The target was a bacterial GIY-YIG domain-containing protein.

Target sequence: MNSYFVYIVRCSDEAYYTGITNDIDRRISEHNFGIDSKCFTFKRRPVELVYSEYFSNVKDAISMEKRIKGWTRKKKEALIKGDFEELVRLSKKGSHTSTGSV

Starting nanobody, numbered sequentially along the chain: QVQLQESGGGLVQAGGSLRLSCVASGRTLDDNVNVWFRQAPGKERKFVAAIKNERTNYAESVKGRFTISRDNAKNTVHLQMNSLKPEDTAVYYCHSFDLTTGEYYWGKGTQVTVSS

Computed backbone of the complex, before any changes:
């Protein structure tokens, strides 16, 4: 069974980190345990899962992850809250601005 | 090429029900934000409801009366409209937004008329 998840965690400094995994619970535990000292989240622990989305197709998951990483903080927050009216509105305004998230 | 086709509109008495359908061709709706908008004559197009995966979002004026759903096997989004009121009279548009590409699509709309 092919299962892929795109997720967003909120870090201790309120920054967002976007990732992809096949196991959300394991990955969040890895972030908080600090298994990779070079990871963006290492110095920003603890992290809290605030969004996850299942994909059956890895290419779609990768595309979504890349798009979210380039979103403004407002677009990420709209997705997290499930405010799809706002998300669609923000997405049609054209350019987006990178914010302090990965 | 993506095309969205709405159906299920018509004339209904206040208090009645209608079920709108939006069928996509040319691609799947699976991972998109799928939205119903409506536009009354002389007014701006307004948000009605959205669905992405298992999550839904409704305009306050329709909460409790309308239900959005998706049938991925048929590549179709539905809007179940109950307890209809004259102020629900509008052209209803299907809209699909692909978050991964930024591409969006509109249907041509279906008329809903609610008489008192």
């Amino acid at each position: 069974m092919n299962s892929y998840f795109v997720y967003i965690v909120r870090c201790s400094d309120e920054a967002y980190y976007t990732g992809i995994t096949n196991d959300i619970d394991r990955r969040i535990s890895e972030h908080n345990f600090g298994i990779d000292s070079k990871c963006f989240t290492f110095k920003r622990r603890p992290v809290e899962l605030v969004y996850s989305e299942y994909f059956s197709n890895v290419k779609d998951a990768i595309s979504m992850e890349k798009r979210i990483k380039g979103w403004t903080r407002k677009k990420k927050e709209a997705l997290i809250k499930g405010d799809f009216e706002e998300l669609v509105r923000l997405s049609k305004k054209g350019s987006h601005t990178s914010t302090g998230s990965v | 090429q993506v095309q969205l086709q709405e159906s299920g509109g018509g004339l209904v008495q206040a208090g009645g029900s209608l079920r709108l359908s939006c069928v996509a061709s040319g691609r799947t709706l699976d991972d998109n934000v799928n939205v119903w908008f409506r536009q009354a004559p002389g007014k701006e197009r307004k948000f009605v409801a959205a669905i992405k995966n298992e999550r839904t979002n409704y305009a306050e004026s329709v909460k409790g009366r309308f239900t959005i759903s998706r049938d991925n096997a048929k590549n179709t989004v539905h809007l179940q409209m109950n307890s209809l009121k004259p102020e629900d009279t509008a052209v209803y548009y299907c809209h699909s937004f692909d978050l991964t590409t930024g591409e969006y699509y509109w249907g041509k709309g279906t008329q809903v008329t609610v008489s008192s």

All structures and outcomes below are predictions from a structural model, and none has been verified by experiment.

## Candidate 1: positions 57 and 99

Mutating the binder's asparagine 57 (CDR2) and leucine 99 (CDR3) to isoleucine was strongly disfavored by the calculation. Asn57 had hydrogen-bonded to the backbone of target Phe84 and Glu85, which an isoleucine side chain cannot do. Leu99 had rested against target Met64, Trp71 and Leu87. The candidate could not be placed reliably, and neither mutation could be blamed individually.

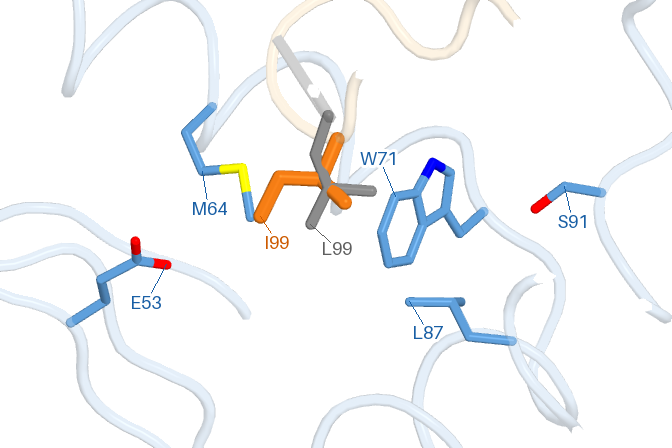
Leucine 99 (old, gray) to isoleucine (new, orange), with target Met64, Trp71 and Leu87 in blue. In every panel, a dashed line is a polar contact in that particular model; the text counts only contacts that most of the models share.

## Candidate 2: position 57

Predicted affinity increased when asparagine 57 was changed to glutamine. The longer amide kept the backbone bonds to target Phe84 and Glu85, lay against Asp83 and Phe84, and hydrogen-bonded to Asp83. Added reach with unchanged chemistry probably explained the gain. This candidate became the parent, the base for further mutations.

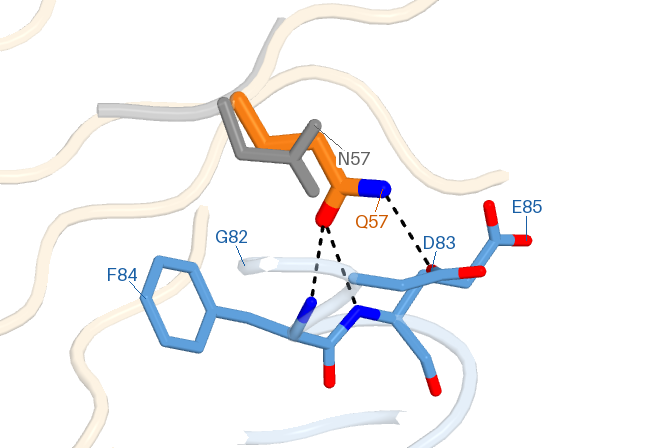
Asparagine 57 to glutamine, with target Asp83, Phe84 and Glu85.

## Candidate 3: position 31

Aspartate 31 to asparagine, in CDR1, outperformed the parent in silico. The aspartate had sat near two other acids, target Glu53 and Asp60. Its neutral counterpart presumably relieved that repulsion, and it rested against target Phe55. Asn31 was carried forward.

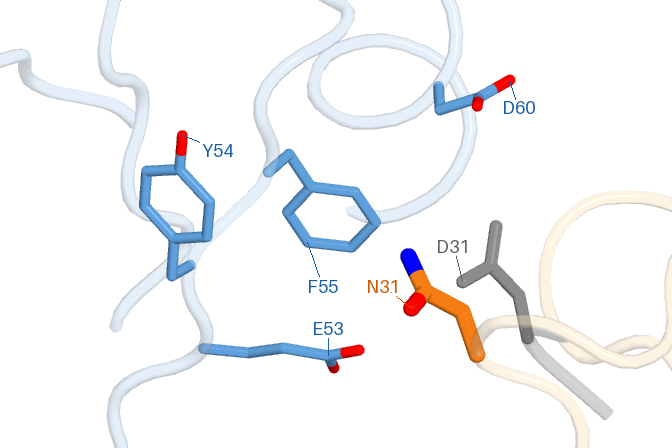
Aspartate 31 to asparagine, with target Glu53, Phe55 and Asp60.

## Candidate 4: position 53

Asparagine 53 to arginine, in CDR2, left predicted affinity about level. A hydrogen bond to target Glu53 became a salt bridge, joined by a bond to the Tyr54 backbone. However, contacts with target Phe55 and Leu79 disappeared elsewhere, perhaps offsetting the gain. The parent was retained.

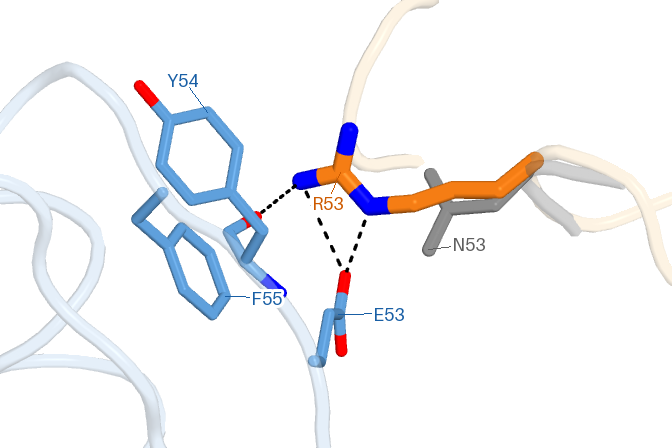
Asparagine 53 to arginine, with target Glu53, Tyr54 and Phe55.

## Candidate 5: position 50

The calculation heavily disfavored alanine 50 to valine, in CDR2. Both side chains touched target Phe84, but with valine present, binder Val33 lost that ring, and binder Lys52 and Arg55 lost target Leu79. The branched side chain probably crowded a snug site.

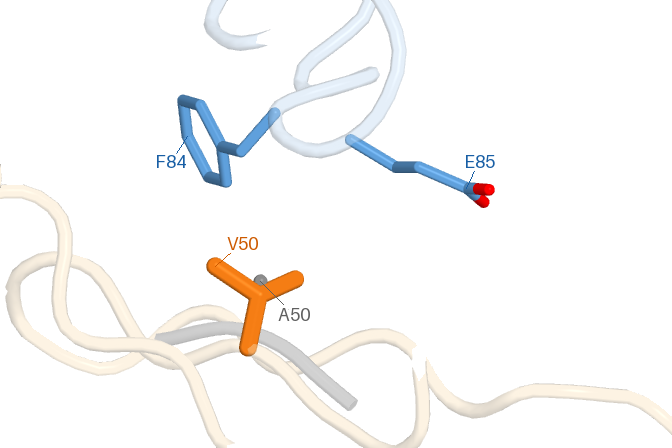
Alanine 50 to valine, with target Phe84 and Glu85.

## Candidate 6: positions 101 and 102

Threonine 101 to proline with glycine 102 to arginine, both in CDR3, underperformed in silico. Pro101 preserved a backbone hydrogen bond to target Arg67, but Arg102 brought a positive charge close to that same residue. Binder His95 and Tyr104 also lost target Lys92. Repulsion was a plausible cause, although the proline may have contributed.

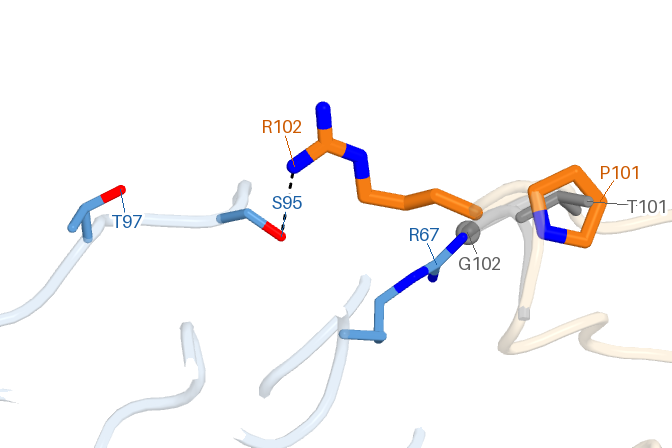
Threonine 101 to proline and glycine 102 to arginine, with target Arg67.

## Candidate 7: positions 57 and 100

Predicted affinity decreased sharply with glutamine 57 to serine plus threonine 100 to tyrosine. The short serine gave up the glutamine's hydrogen bonds to target Asp83, Phe84 and Glu85. In CDR3, Tyr100 exchanged contact with target Met64 for Asp60 and Ser63, and its backbone bonded to Arg67. Either mutation could have been costly.

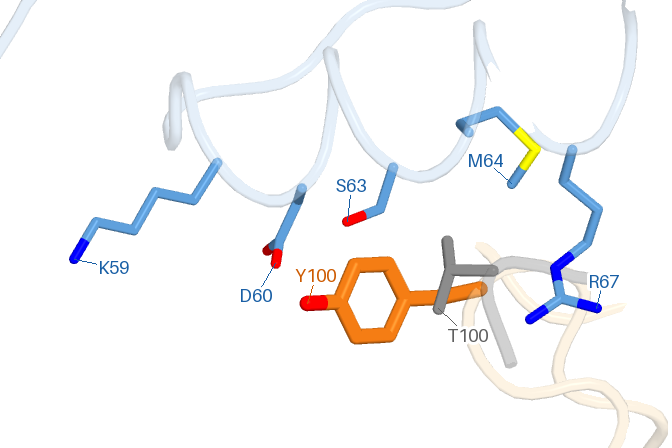
Threonine 100 to tyrosine, with target Asp60, Ser63, Met64 and Arg67.

## Candidate 8: positions 33 and 104

Combining valine 33 to arginine (CDR1) with tyrosine 104 to phenylalanine (CDR3) underperformed badly in silico. Val33 had nestled against target Phe84 and Val88, and Tyr104 against Lys92. No dependable binding arrangement emerged. Forcing a charge onto a hydrophobic patch seemed likelier to do harm than removing a hydroxyl, but the two were not separated.

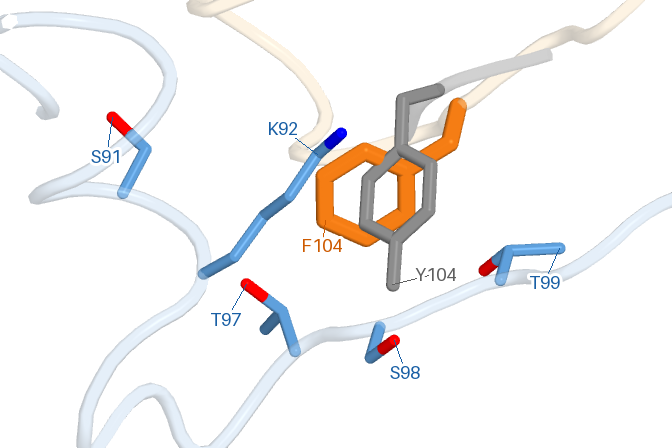
Tyrosine 104 to phenylalanine, laid onto the parent's pose, with target Ser91 and Lys92.

## Candidate 9: positions 55 and 102

Arginine 55 to asparagine, in CDR2, together with glycine 102 to lysine was disfavored by the calculation. Asn55 still touched target Phe84 but lacked the arginine's hydrogen bonds to the Leu79 and Ile80 backbone. Lys102 only grazed target Ser91 and Ser95. The lost bonds or the added positive charge may have mattered.

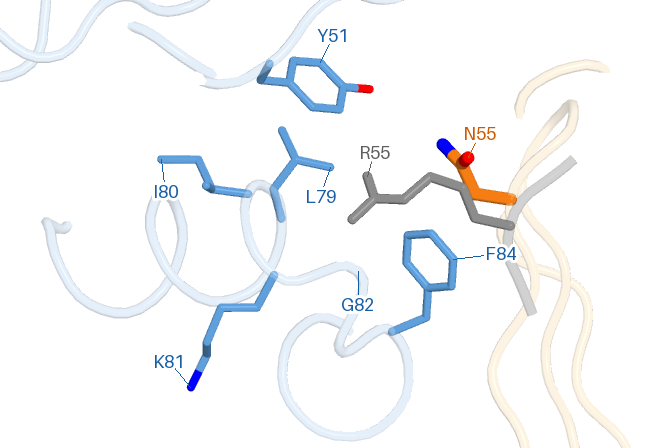
Arginine 55 to asparagine, with target Leu79, Ile80 and Phe84.

## Candidate 10: positions 55 and 104

The calculation had no clear preference between the parent and arginine 55 to serine paired with tyrosine 104 to asparagine. Ser55 also forfeited the bonds to target Leu79 and Ile80 while keeping Phe84, and Asn104 left target Lys92 and merely brushed Ser91. The contacts did not explain this tolerance, but Arg55 appeared dispensable in this combination. The parent stayed.

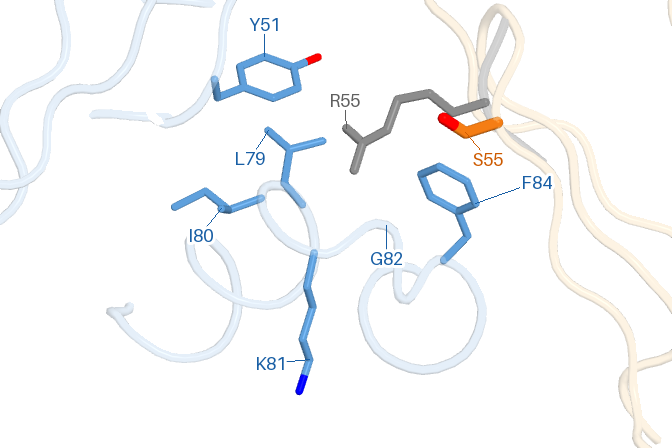
Arginine 55 to serine, with target Leu79, Ile80 and Phe84.

## Candidate 11: position 52

Lysine 52 to leucine, in CDR2, decreased predicted affinity. Lysine had offered both a charged tip for a salt bridge with target Glu53 and a hydrocarbon stem alongside Leu79 and Phe84. Leucine kept only Phe84, suggesting that hydrophobicity alone was insufficient here.

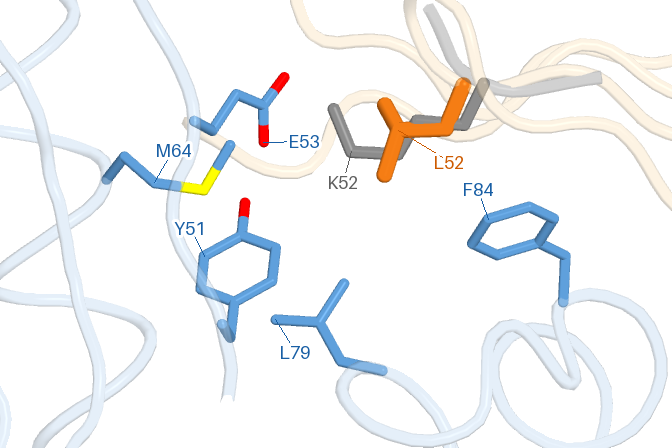
Lysine 52 to leucine, with target Glu53, Leu79 and Phe84.

## Candidate 12: position 53

Changing asparagine 53 to phenylalanine was disfavored by the calculation. The hydrogen bond to target Glu53 vanished, and the ring found no lasting partner. Since arginine had been tolerated, this position seemed to need a hydrogen-bond donor.

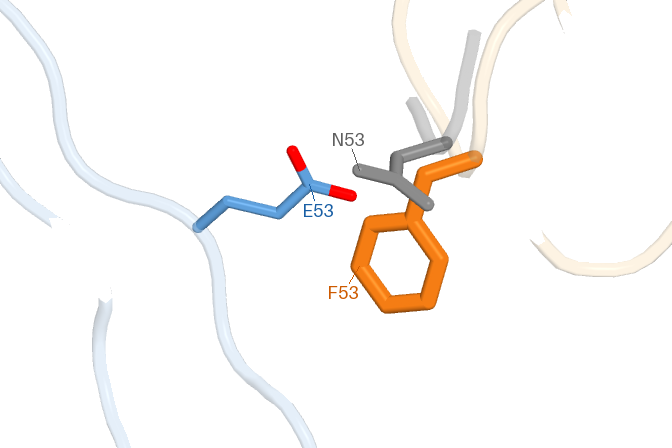
Asparagine 53 to phenylalanine, with target Glu53.

## Candidate 13: position 56

With threonine 56 changed to tryptophan, in CDR2, predicted affinity was essentially unchanged. Both residues only skimmed target Phe84, so the extra bulk apparently had little to engage. The mutation was not kept.

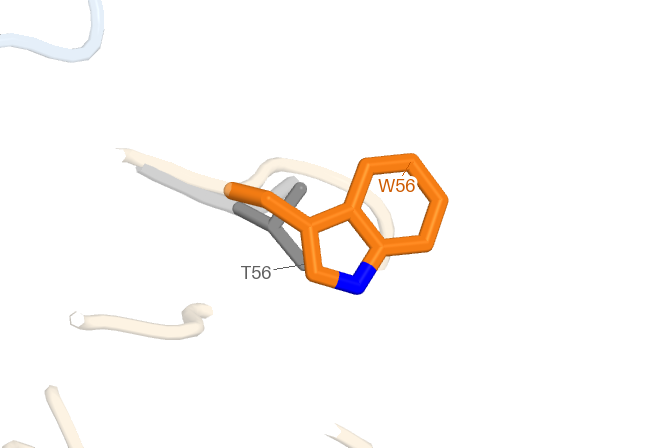
Threonine 56 to tryptophan, with no target residue near enough to draw.

## Candidate 14: position 52

Lysine 52 to arginine roughly matched the parent in silico. Arginine preserved the salt bridge to target Glu53 and the contact with Phe84, though not Leu79. Set beside the leucine result, this pointed to positive charge as the important feature. Lys52 remained.

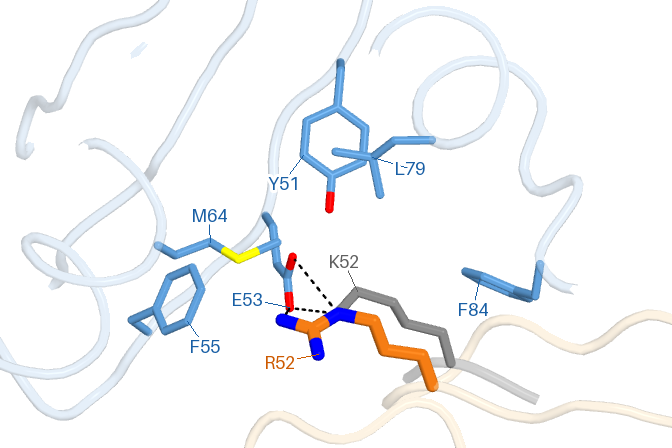
Lysine 52 to arginine, with target Glu53, Leu79 and Phe84.

## Candidate 15: positions 33 and 102

The calculation favored valine 33 to leucine combined with glycine 102 to aspartate. Leu33 held target Phe84 and Val88 and extended to Leu87. Asp102 formed a salt bridge with target Arg67, which glycine had scarcely reached. Both changes suited their surroundings, so either might have helped, and both entered the new parent.

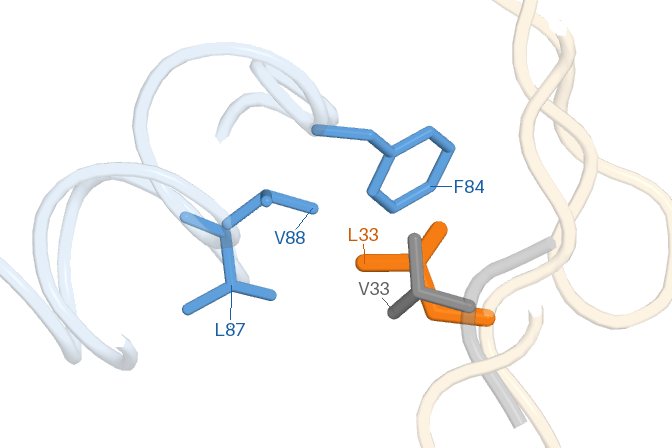
Valine 33 to leucine, with target Phe84, Leu87 and Val88.

## Candidate 16: positions 52 and 99

Lysine 52 to leucine with leucine 99 to isoleucine produced a large decrease in predicted affinity. The salt bridge to target Glu53 was lost again, as were binder Asn31's hydrogen bonds to target Glu53 and Tyr54. Ile99 kept target Met64 but lost Trp71 and Leu87. Leu52 had already been disfavored alone, so it probably explained part of the drop.

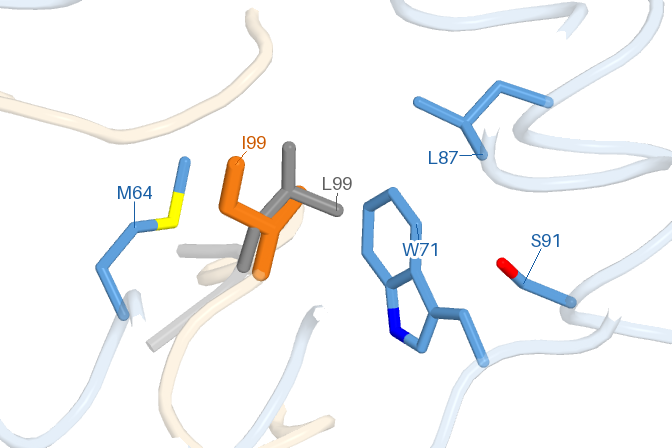
Leucine 99 to isoleucine, with target Met64, Trp71 and Leu87.

## Candidate 17: positions 99 and 104

Leucine 99 to isoleucine with tyrosine 104 to histidine outperformed the parent in silico. The binder shifted on the target: Ile99 touched target Met64 and Trp71 but not Leu87, and His104 lay against Ser91, whereas tyrosine had met Lys92. Binder Asp102 lost its salt bridge to target Arg67. These contacts did not account for the gain, but Ile99 was evidently acceptable in this setting. Both mutations were carried forward.

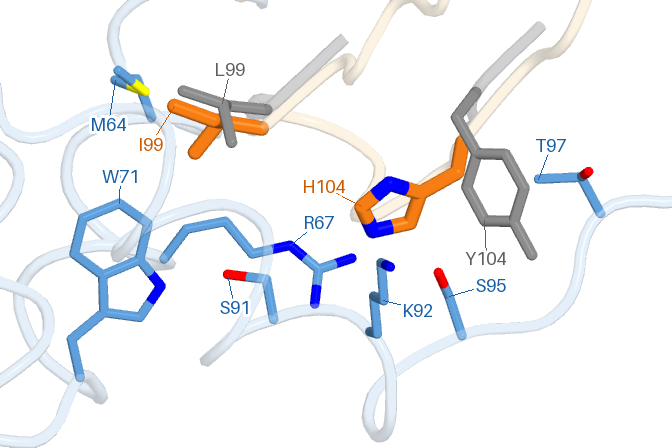
Leucine 99 to isoleucine and tyrosine 104 to histidine, with target Met64, Trp71, Ser91 and Lys92.

## Candidate 18: position 97

Predicted affinity fell steeply when phenylalanine 97, in CDR3, became isoleucine. The ring had rested on target Ser91, while isoleucine met Val88 instead. Binder Asp102 gained a salt bridge to target Lys75, but hydrogen bonds from binder Asn31 to target Tyr54 and from binder Thr101 to target Arg67 disappeared. The flat ring may have helped seat the loop.

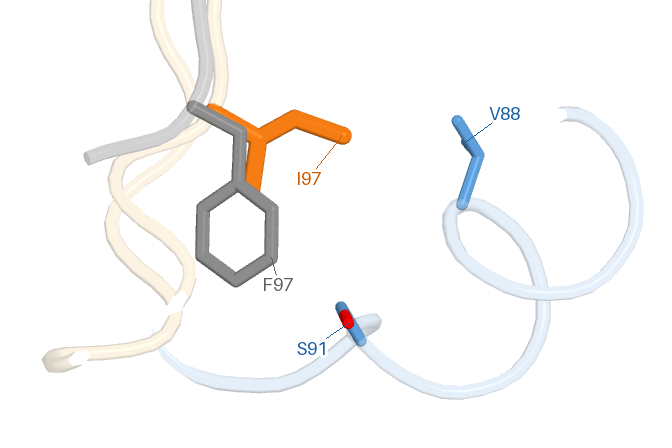
Phenylalanine 97 to isoleucine, with target Val88 and Ser91.

## What the predictions favored

Candidate 17 was the best design, far ahead of the starting nanobody in silico and with a confidently modelled interface. It carried the new residues Asn31, Leu33, Gln57, Ile99, Asp102 and His104.

Final sequence: QVQLQESGGGLVQAGGSLRLSCVASGRTLDNNLNVWFRQAPGKERKFVAAIKNERTQYAESVKGRFTISRDNAKNTVHLQMNSLKPEDTAVYYCHSFDITTDEHYWGKGTQVTVSS

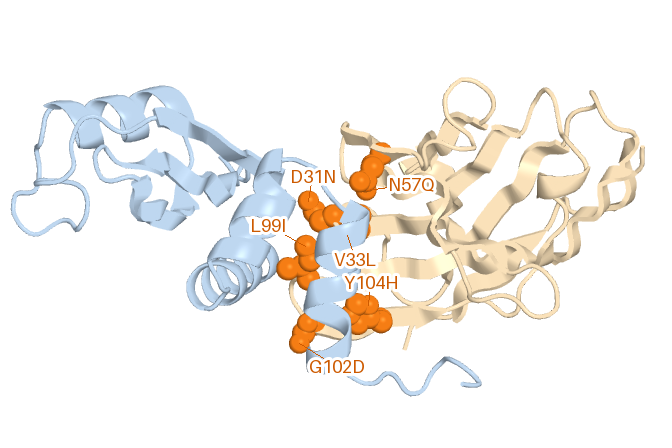
The final complex, with the target pale blue, the binder pale orange and the mutated side chains as orange spheres.

Around target Phe84, the predictions favored a small Ala50, an aliphatic residue at binder position 33, and Gln57 to reach the Asp83–Glu85 loop. Near target Glu53, they favored neutral Asn31, a positive charge at position 52 and a hydrogen-bond donor at 53. In CDR3, the preferred designs kept aromatic Phe97 against target Ser91, an aliphatic residue at 99 against Met64 and Trp71, and backbone bonds to Arg67. His104 and Asp102 came only in paired mutations, so their individual value remained uncertain.

The calculations argued against an acid at binder position 31, extra bulk at 50, nonpolar replacements at 52 or 53, and isoleucine at 97. More tentatively, because the evidence came from pairs, they discouraged arginine at 33, losing the amide at 57 and a positive charge at 102.